# Designing a nanobody against a DUF4830 protein

The target is a DUF4830 domain-containing protein from Bacillales.

Target sequence: MRSKGIYFISLILLLVACSAQENEQHNKYLSEYGWHAKKLLAKETFVLKMPEELLVNYEANALFFFREYEGEEVTQFLYLLKERDTERERLKAVIYECNGEIIGGHGILPNWIPGIFRLEDKERLQEDKKI

Starting nanobody, numbered sequentially rather than by an antibody scheme: QVQLVESGGGLVQAGGSLRLACIASGRTGLIRTMAWFRQAPGKEREFVAAINWNDGSTYYGESVKGRFTISRDNAKNTVYLQMNRLKPEDTAVYFCAAELIFYSGEMTEEMVDFWGQGTQVTVSS

Predicted structure:
């Protein structure tokens, strides 16, 4: 009885610790570019298959890491950010992992064209009065 | 700027069928996932179905699984919701929704980047 309870508590603590470490890594990654996660909205793992037109659109926004991982299993994490645009809509960020390693990311700007941006572009977005 | 326009709503008797369409226009090349939500009077908006642009996979809410089918016509930038064996409980305003990431699960309202205006579906007993 007590040993089963101890293992159950230990398993729960282990699962919580793994989630906390994953969140810490993503928070550090985002904060390197001045972004702060508010909450995780979605997490999905899939084999990366992007239509050529989409790849070209991403590359036109200086997001070049997708081609290297074509055909690989990636995990996508969608975050709601604390930061807001000039119309008070919260921004979002996407982090991609392959084999447990961050391979890249980008932002989503809800009221702007092209709607995606490099995470390192925060200062430019502020200067352009988009945030 | 993406605009989503729904059509195909109306009044139908229980056991009947309707097909909704959602036409996307504007910068549609950025859309990665399309979905349907619905809102009955006095209730919160609930997820109905989604289709992933990456692999075409579909996902359904439990209350509609087996009765509703989501599909896409890429050439027309149109998403369809085929609704069969309709019940009075399916009465709601149906909203088309779009998201700028690939996702193959139940979407939440916070994930949605663009909403349509909605189309009324009324199922009489």
């Amino acid at each position: 009885m007590r040993s089963k309870g101890i293992y159950f508590i230990s398993l729960i603590l282990l699962l919580v610790a793994c989630s906390a470490q994953e969140n810490e890594q993503h928070n550090k990654y985002l904060s390197e570019y001045g972004w702060h996660a508010k909450k995780l909205l979605a997490k999905e793992t899939f084999v990366l298959k992007m239509p050529e037109e989409l790849l070209v659109n991403y590359e036109a926004n200086a997001l070049f890491f997708f081609r290297e991982y074509e055909g690989e299993e990636v995990t996508q994490f969608l975050y709601l950010l604390k930061e807001r645009d000039t119309e008070r809509e919260r921004l979002k960020a996407v982090i991609y992992e392959c084999n447990g390693e961050i391979i890249g990311g980008h932002g989503i700007l809800p009221n702007w064209i092209p709607g995606i941006f490099r995470l390192e572009d925060k200062e430019r977005l502020q200067e352009d009065k988009k945030i | 700027q993406v605009q989503l326009v729904e059509s195909g709503g109306g009044l139908v008797q229980a056991g009947g069928s309707l097909r909704l369409a959602c036409i996307a226009s504007g910068r549609t090349g950025l859309i990665r996932t399309m979905a349907w939500f619905r809102q009955a009077p006095g209730k919160e908006r609930e997820f109905v179905a989604a289709i992933n642009w990456n692999d075409g996979s579909t996902y359904y809410g439990e209350s509609v699984k087996g009765r509703f089918t989501i599909s896409r016509d890429n050439a027309k930038n149109t998403v369809y919701l085929q609704m069969n064996r309709l019940k009075p409980e399916d009465t709601a305003v149906y909203f088309c929704a779009a998201e700028l990431i690939f996702y193959s699960g139940e979407m939440t309202e916070e994930m949605v980047d663009f909403w349509g205006q909605g189309t009324q579906v009324t199922v009489s007993s």

All structures and binding changes described here come from a computational model, and none has been measured.

## R27E, R32Y and F102V

The first candidate changes three binder residues: R27 in CDR1 rests against target I113, while R32 in CDR1 and F102 in CDR3 both touch target L54. Predicted binding is reduced, so the starting design remains the parent sequence.

E27 and Y32 keep their predecessors' partners, but V102 only grazes target Q76. Binder L100 loses target I108, and binder S104 loses its hydrogen bonds to target E44. Shrinking residue 102 may loosen CDR3, though no single substitution can be blamed.

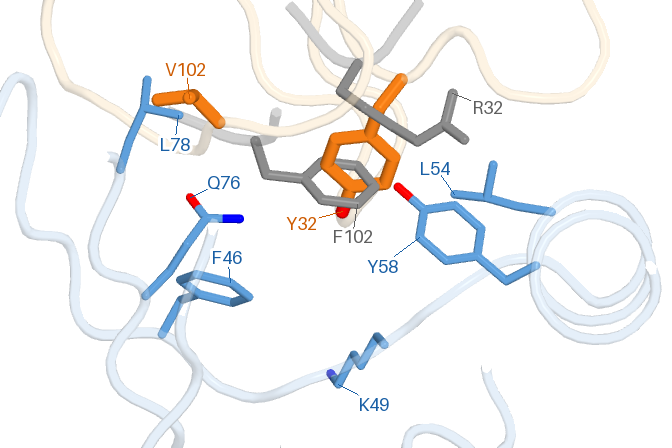
F102V and R32Y near target F46, L54, Y58 and Q76, with old side chains in gray, new ones in orange and target residues in blue. Dashes in these pictures mark polar contacts in a single prediction; the text counts only contacts that most of the models share.

## L30F, R32L and L100F

In CDR1, L30 touches target P114 and R32 touches target L54. In CDR3, L100 meets target I108. Replacing all three gives a better predicted binder, which becomes the parent sequence.

F30 spans target N57, Y58 and N61 on a helix and P114 and I116 on a loop, with a backbone hydrogen bond to Y58. L32 adds target Y58, and F100 adds target G115 and I116. CDR2 joins in too, with W53 against target L54 and N54 against target F46 and V47, although binder F102 leaves target L54. Together, the substitutions probably cover this largely nonpolar surface more fully.

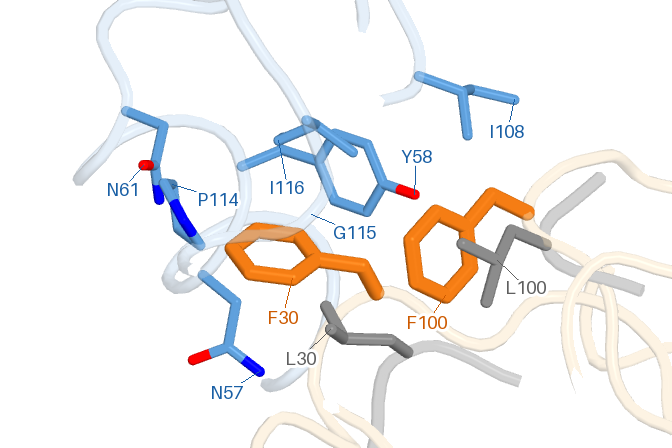
L30F and L100F with target N57, Y58, N61, I108 and P114 through I116.

## F102P

Binder F102 now lies against target F46 and M50 and makes a backbone hydrogen bond to target Q76. With proline here, computed binding goes down sharply.

P102 keeps only the F46 contact, and CDR2 loses packing against target F46 and L54. Proline has neither a large aromatic ring nor a backbone NH, and it restricts loop shape, any of which could contribute.

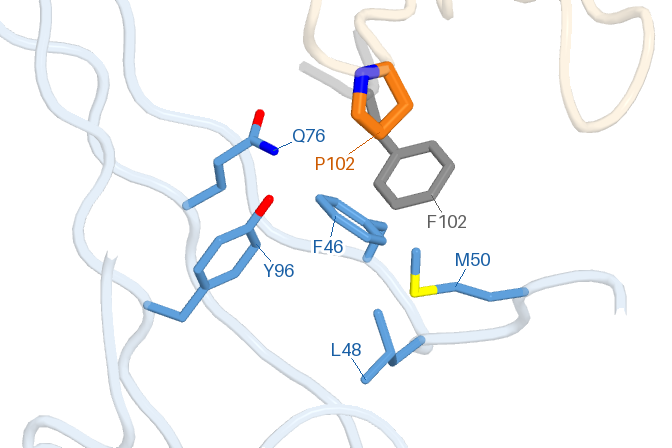
F102P beside target F46, M50 and Q76.

## E99L

Binder E99, at the start of CDR3, has no lasting contact with the target. The leucine candidate outperforms the parent sequence in silico and is carried forward.

L99 makes no lasting contact either. Elsewhere, binder D113 gains target I108, and binder S104 loses a hydrogen bond to target E44. These shifts do not clearly explain the gain, which may come from how CDR3 is supported.

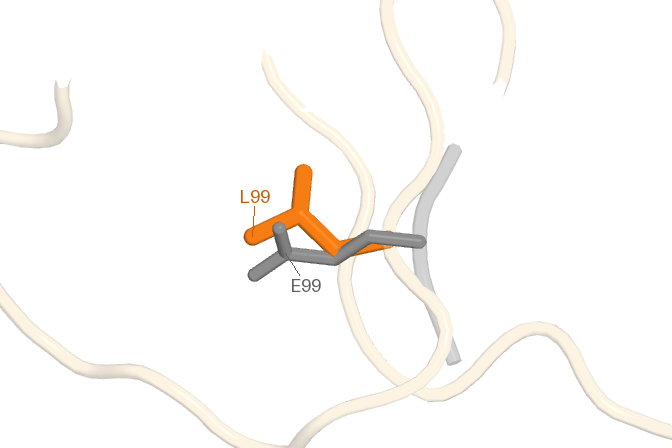
E99L, with no target residue close enough to draw.

## V112F

V112 in CDR3 forms a backbone hydrogen bond to target K92. Swapping it for phenylalanine is predicted to be deleterious.

F112 loses that bond and only brushes K92, while neighboring binder D113 trades target I108 for P110. The bulky ring seems to displace this stretch of loop without finding a pocket of its own.

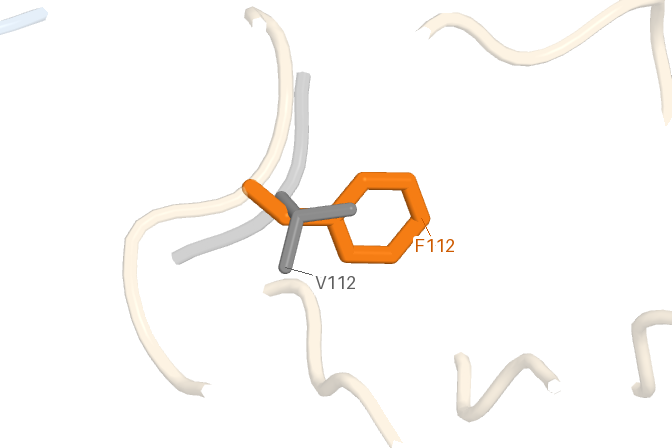
V112F, with no target residue within drawing distance.

## I101T, Y103E and F114E

Within CDR3, I101 sits against target Q76, L78 and V94, Y103 lies on target A42 and E44, and F114 skims target P110. With all three substituted, predicted binding is essentially unchanged, and the parent sequence stays.

T101 keeps the same partners, and E114 remains marginal. E103 gives up the tyrosine's packing and puts a negative charge near target E44, while binder F30 loses target P114. These changes look unfavorable, so the contacts do not explain the tolerance.

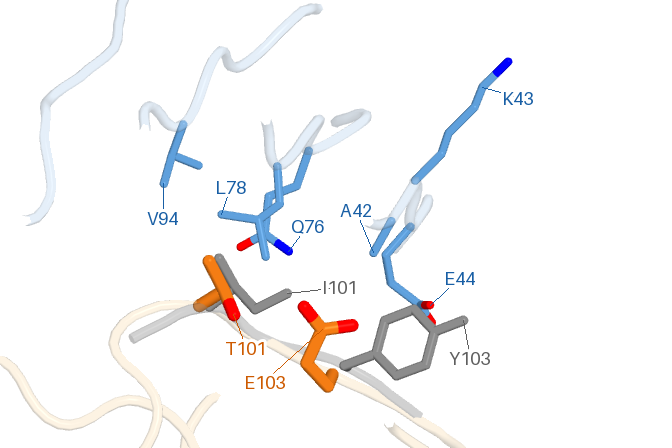
I101T and Y103E facing target A42, E44, Q76, L78 and V94.

## F30R, S104N and V112L

Binder F30 contacts target N57, Y58, P114 and I116. In CDR3, S104 just reaches target E44, and V112 has its backbone bond to target K92. This triple candidate is a much poorer predicted binder.

N104 and L112 behave like the residues they replace. R30 still touches target Y58 and I116 and forms hydrogen bonds with Y58 and N61, but stops packing against N57 and P114. Putting a charge where an aromatic ring bridged helix and loop is the likeliest cause, although it is not tested alone.

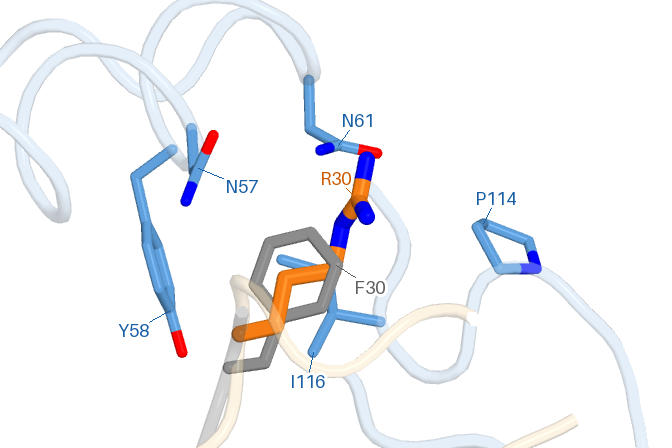
F30R among target N57, Y58, N61, P114 and I116.

## E110Q

E110 in CDR3 forms a salt bridge with target K39, leans on target L41 and makes a backbone hydrogen bond to target K92. Glutamine is predicted to be neutral and is not adopted.

Q110 loses the salt bridge but preserves the other interactions. Shape and backbone placement apparently matter more here than the negative charge.

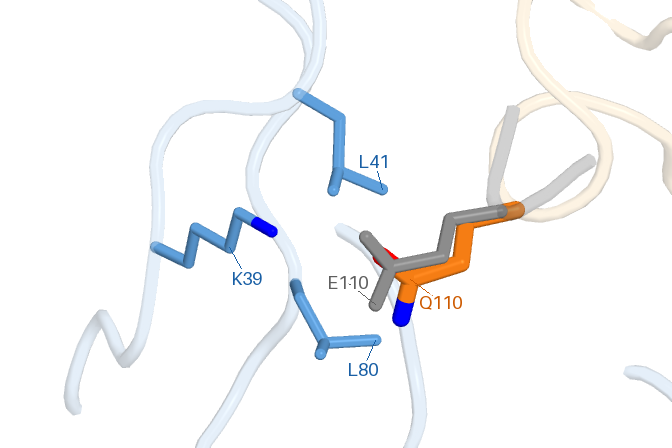
E110Q next to target K39, L41 and L80.

## D113H

D113, also in CDR3, forms a salt bridge with target K92 and touches target I108. Histidine leaves computed binding about level, so the parent sequence keeps aspartate.

H113 holds on to I108 without the salt bridge, and binder Q1 gains a hydrogen bond to the backbone of target N111. Either the charge pair contributes little or other contacts offset its loss.

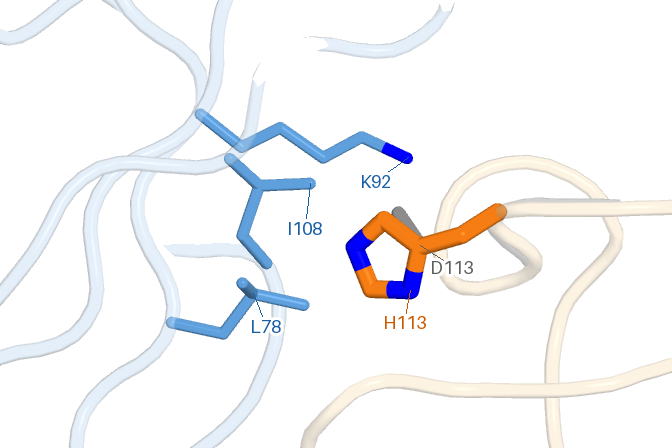
D113H near target L78, K92 and I108.

## L32F

Binder L32 nestles against L54 and Y58 on the target helix. Enlarged to phenylalanine, it yields a candidate that underperforms in silico.

F32 keeps both partners and reaches target M50, but binder F102 loses its own contact with M50. The two rings may compete for space, so a residue can gain contacts at its neighbor's expense.

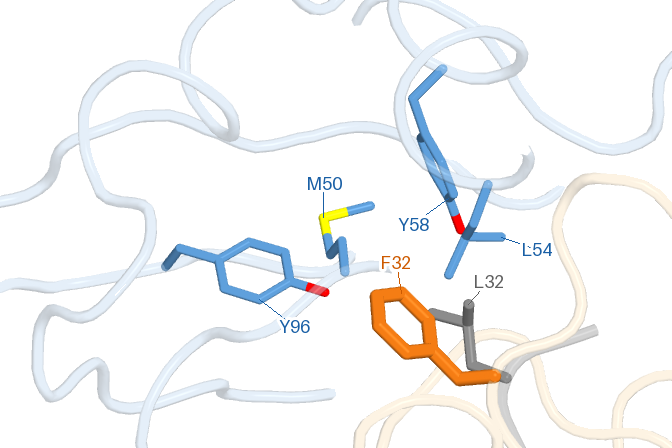
L32F with target M50, L54, Y58 and Y96.

## E110R

This substitution reverses the charge of binder E110, which engages target K39, L41 and K92. Predicted binding is greatly reduced.

The nanobody is modelled in a different orientation, with R110 against target W112 and I113. Since uncharged glutamine is tolerated, the lost salt bridge is an unlikely explanation by itself. More plausibly, a long positive side chain fits badly near the two target lysines.

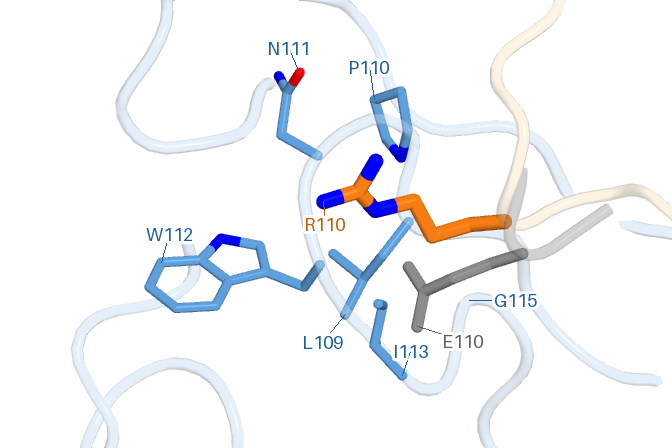
E110R near target W112 and I113, with the old binder laid onto the new pose.

## D113E

Binder D113 pairs with target K92 and touches target I108, and glutamate lengthens it by one methylene. Computed binding goes up, and E113 enters the parent sequence.

E113 retains both interactions and now also packs against K92, although binder V112 loses its backbone bond to that lysine. Given the neutral result with histidine, the gain probably reflects reach and fit more than charge alone.

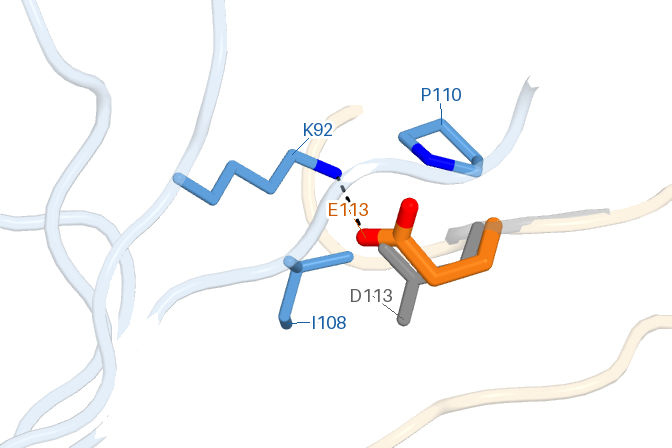
D113E alongside target K92, I108 and P110.

## F100L

Binder F100 covers target I108, G115 and I116. Restoring the original leucine makes a poorer predicted binder.

L100 reaches only I108, and binder L32 loses target Y58, despite a new contact between binder R27 and target P114. This reversal isolates one part of the earlier triple substitution: phenylalanine at 100 helps in its own right, probably by spanning the target's strand and adjacent loop.

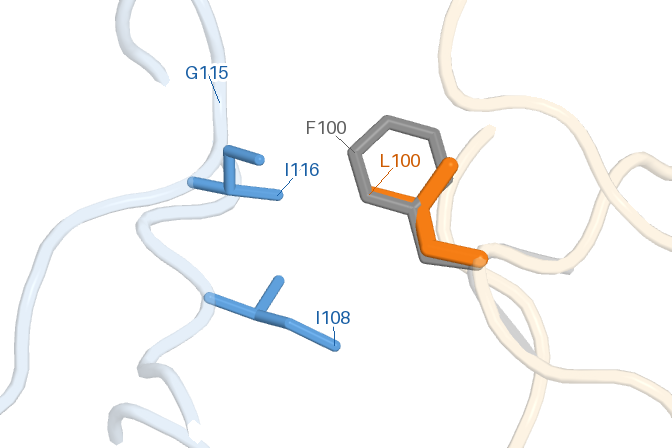
F100L against target I108, G115 and I116.

## G29Q

G29 in CDR1 makes a backbone hydrogen bond to target N57. The glutamine candidate performs about as well as the parent sequence in silico and is not kept.

Q29 preserves the bond and adds packing against N57, while binder F100 exchanges target I116 for P110. A backbone interaction needs no particular side chain, which may explain the tolerance.

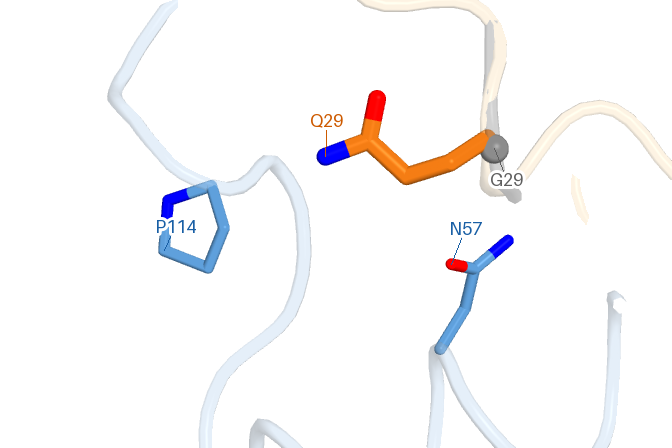
G29Q beside target N57 and P114.

## L32P

Proline replaces binder L32, the CDR1 contact with target L54 and Y58. Computed binding goes down.

P32 hardly reaches Y58. Binder F100 also loses target G115 and I116, and binder S104 loses its backbone bond to target E44. New contacts around target N111 and I113 do not compensate. Proline is probably too short to cover the helix and may distort the neighboring loops.

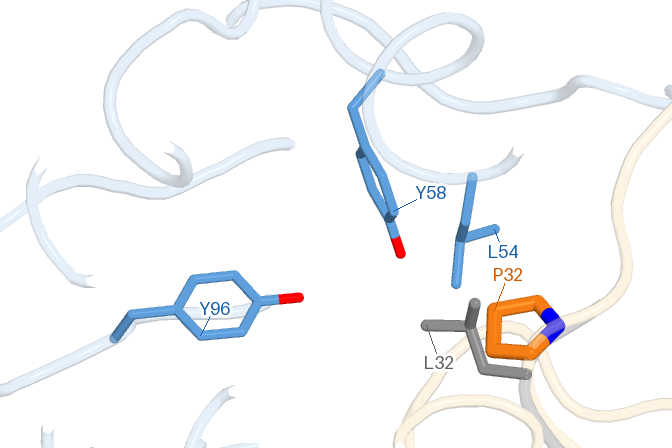
L32P near target L54, Y58 and Y96.

## What this target wants from a binder

The best design carries L30F, R32L, E99L, L100F and D113E. It is a far better predicted binder than the starting nanobody, with a confidently modelled interface.

Final sequence: QVQLVESGGGLVQAGGSLRLACIASGRTGFILTMAWFRQAPGKEREFVAAINWNDGSTYYGESVKGRFTISRDNAKNTVYLQMNRLKPEDTAVYFCAALFIFYSGEMTEEMVEFWGQGTQVTVSS

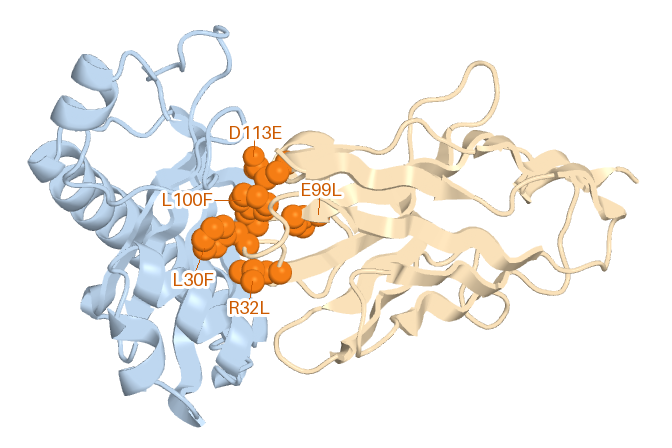
The final complex, with the target in pale blue, the binder in pale orange and side chains that differ from the start as orange spheres.

The predictions favor well-fitted hydrophobic coverage: binder F30 between the target's Y58 helix and P114 loop, F100 across target I108, G115 and I116, and F102 on target F46 and M50. Single substitutions support F100 and F102, while the case for F30 rests on combined changes. Binder position 32 prefers leucine to either phenylalanine or proline, and leucine is also favored at 99 without steadily touching the target.

Near target K39 and K92, the predictions favor glutamate at binder position 113 and accept glutamate or glutamine at 110. Binder positions 29, 101, 103 and 114 tolerate the replacements tried. The changes to avoid for predicted binding are proline at 32 or 102, phenylalanine at 32 or 112, and arginine at 110 and probably at 30.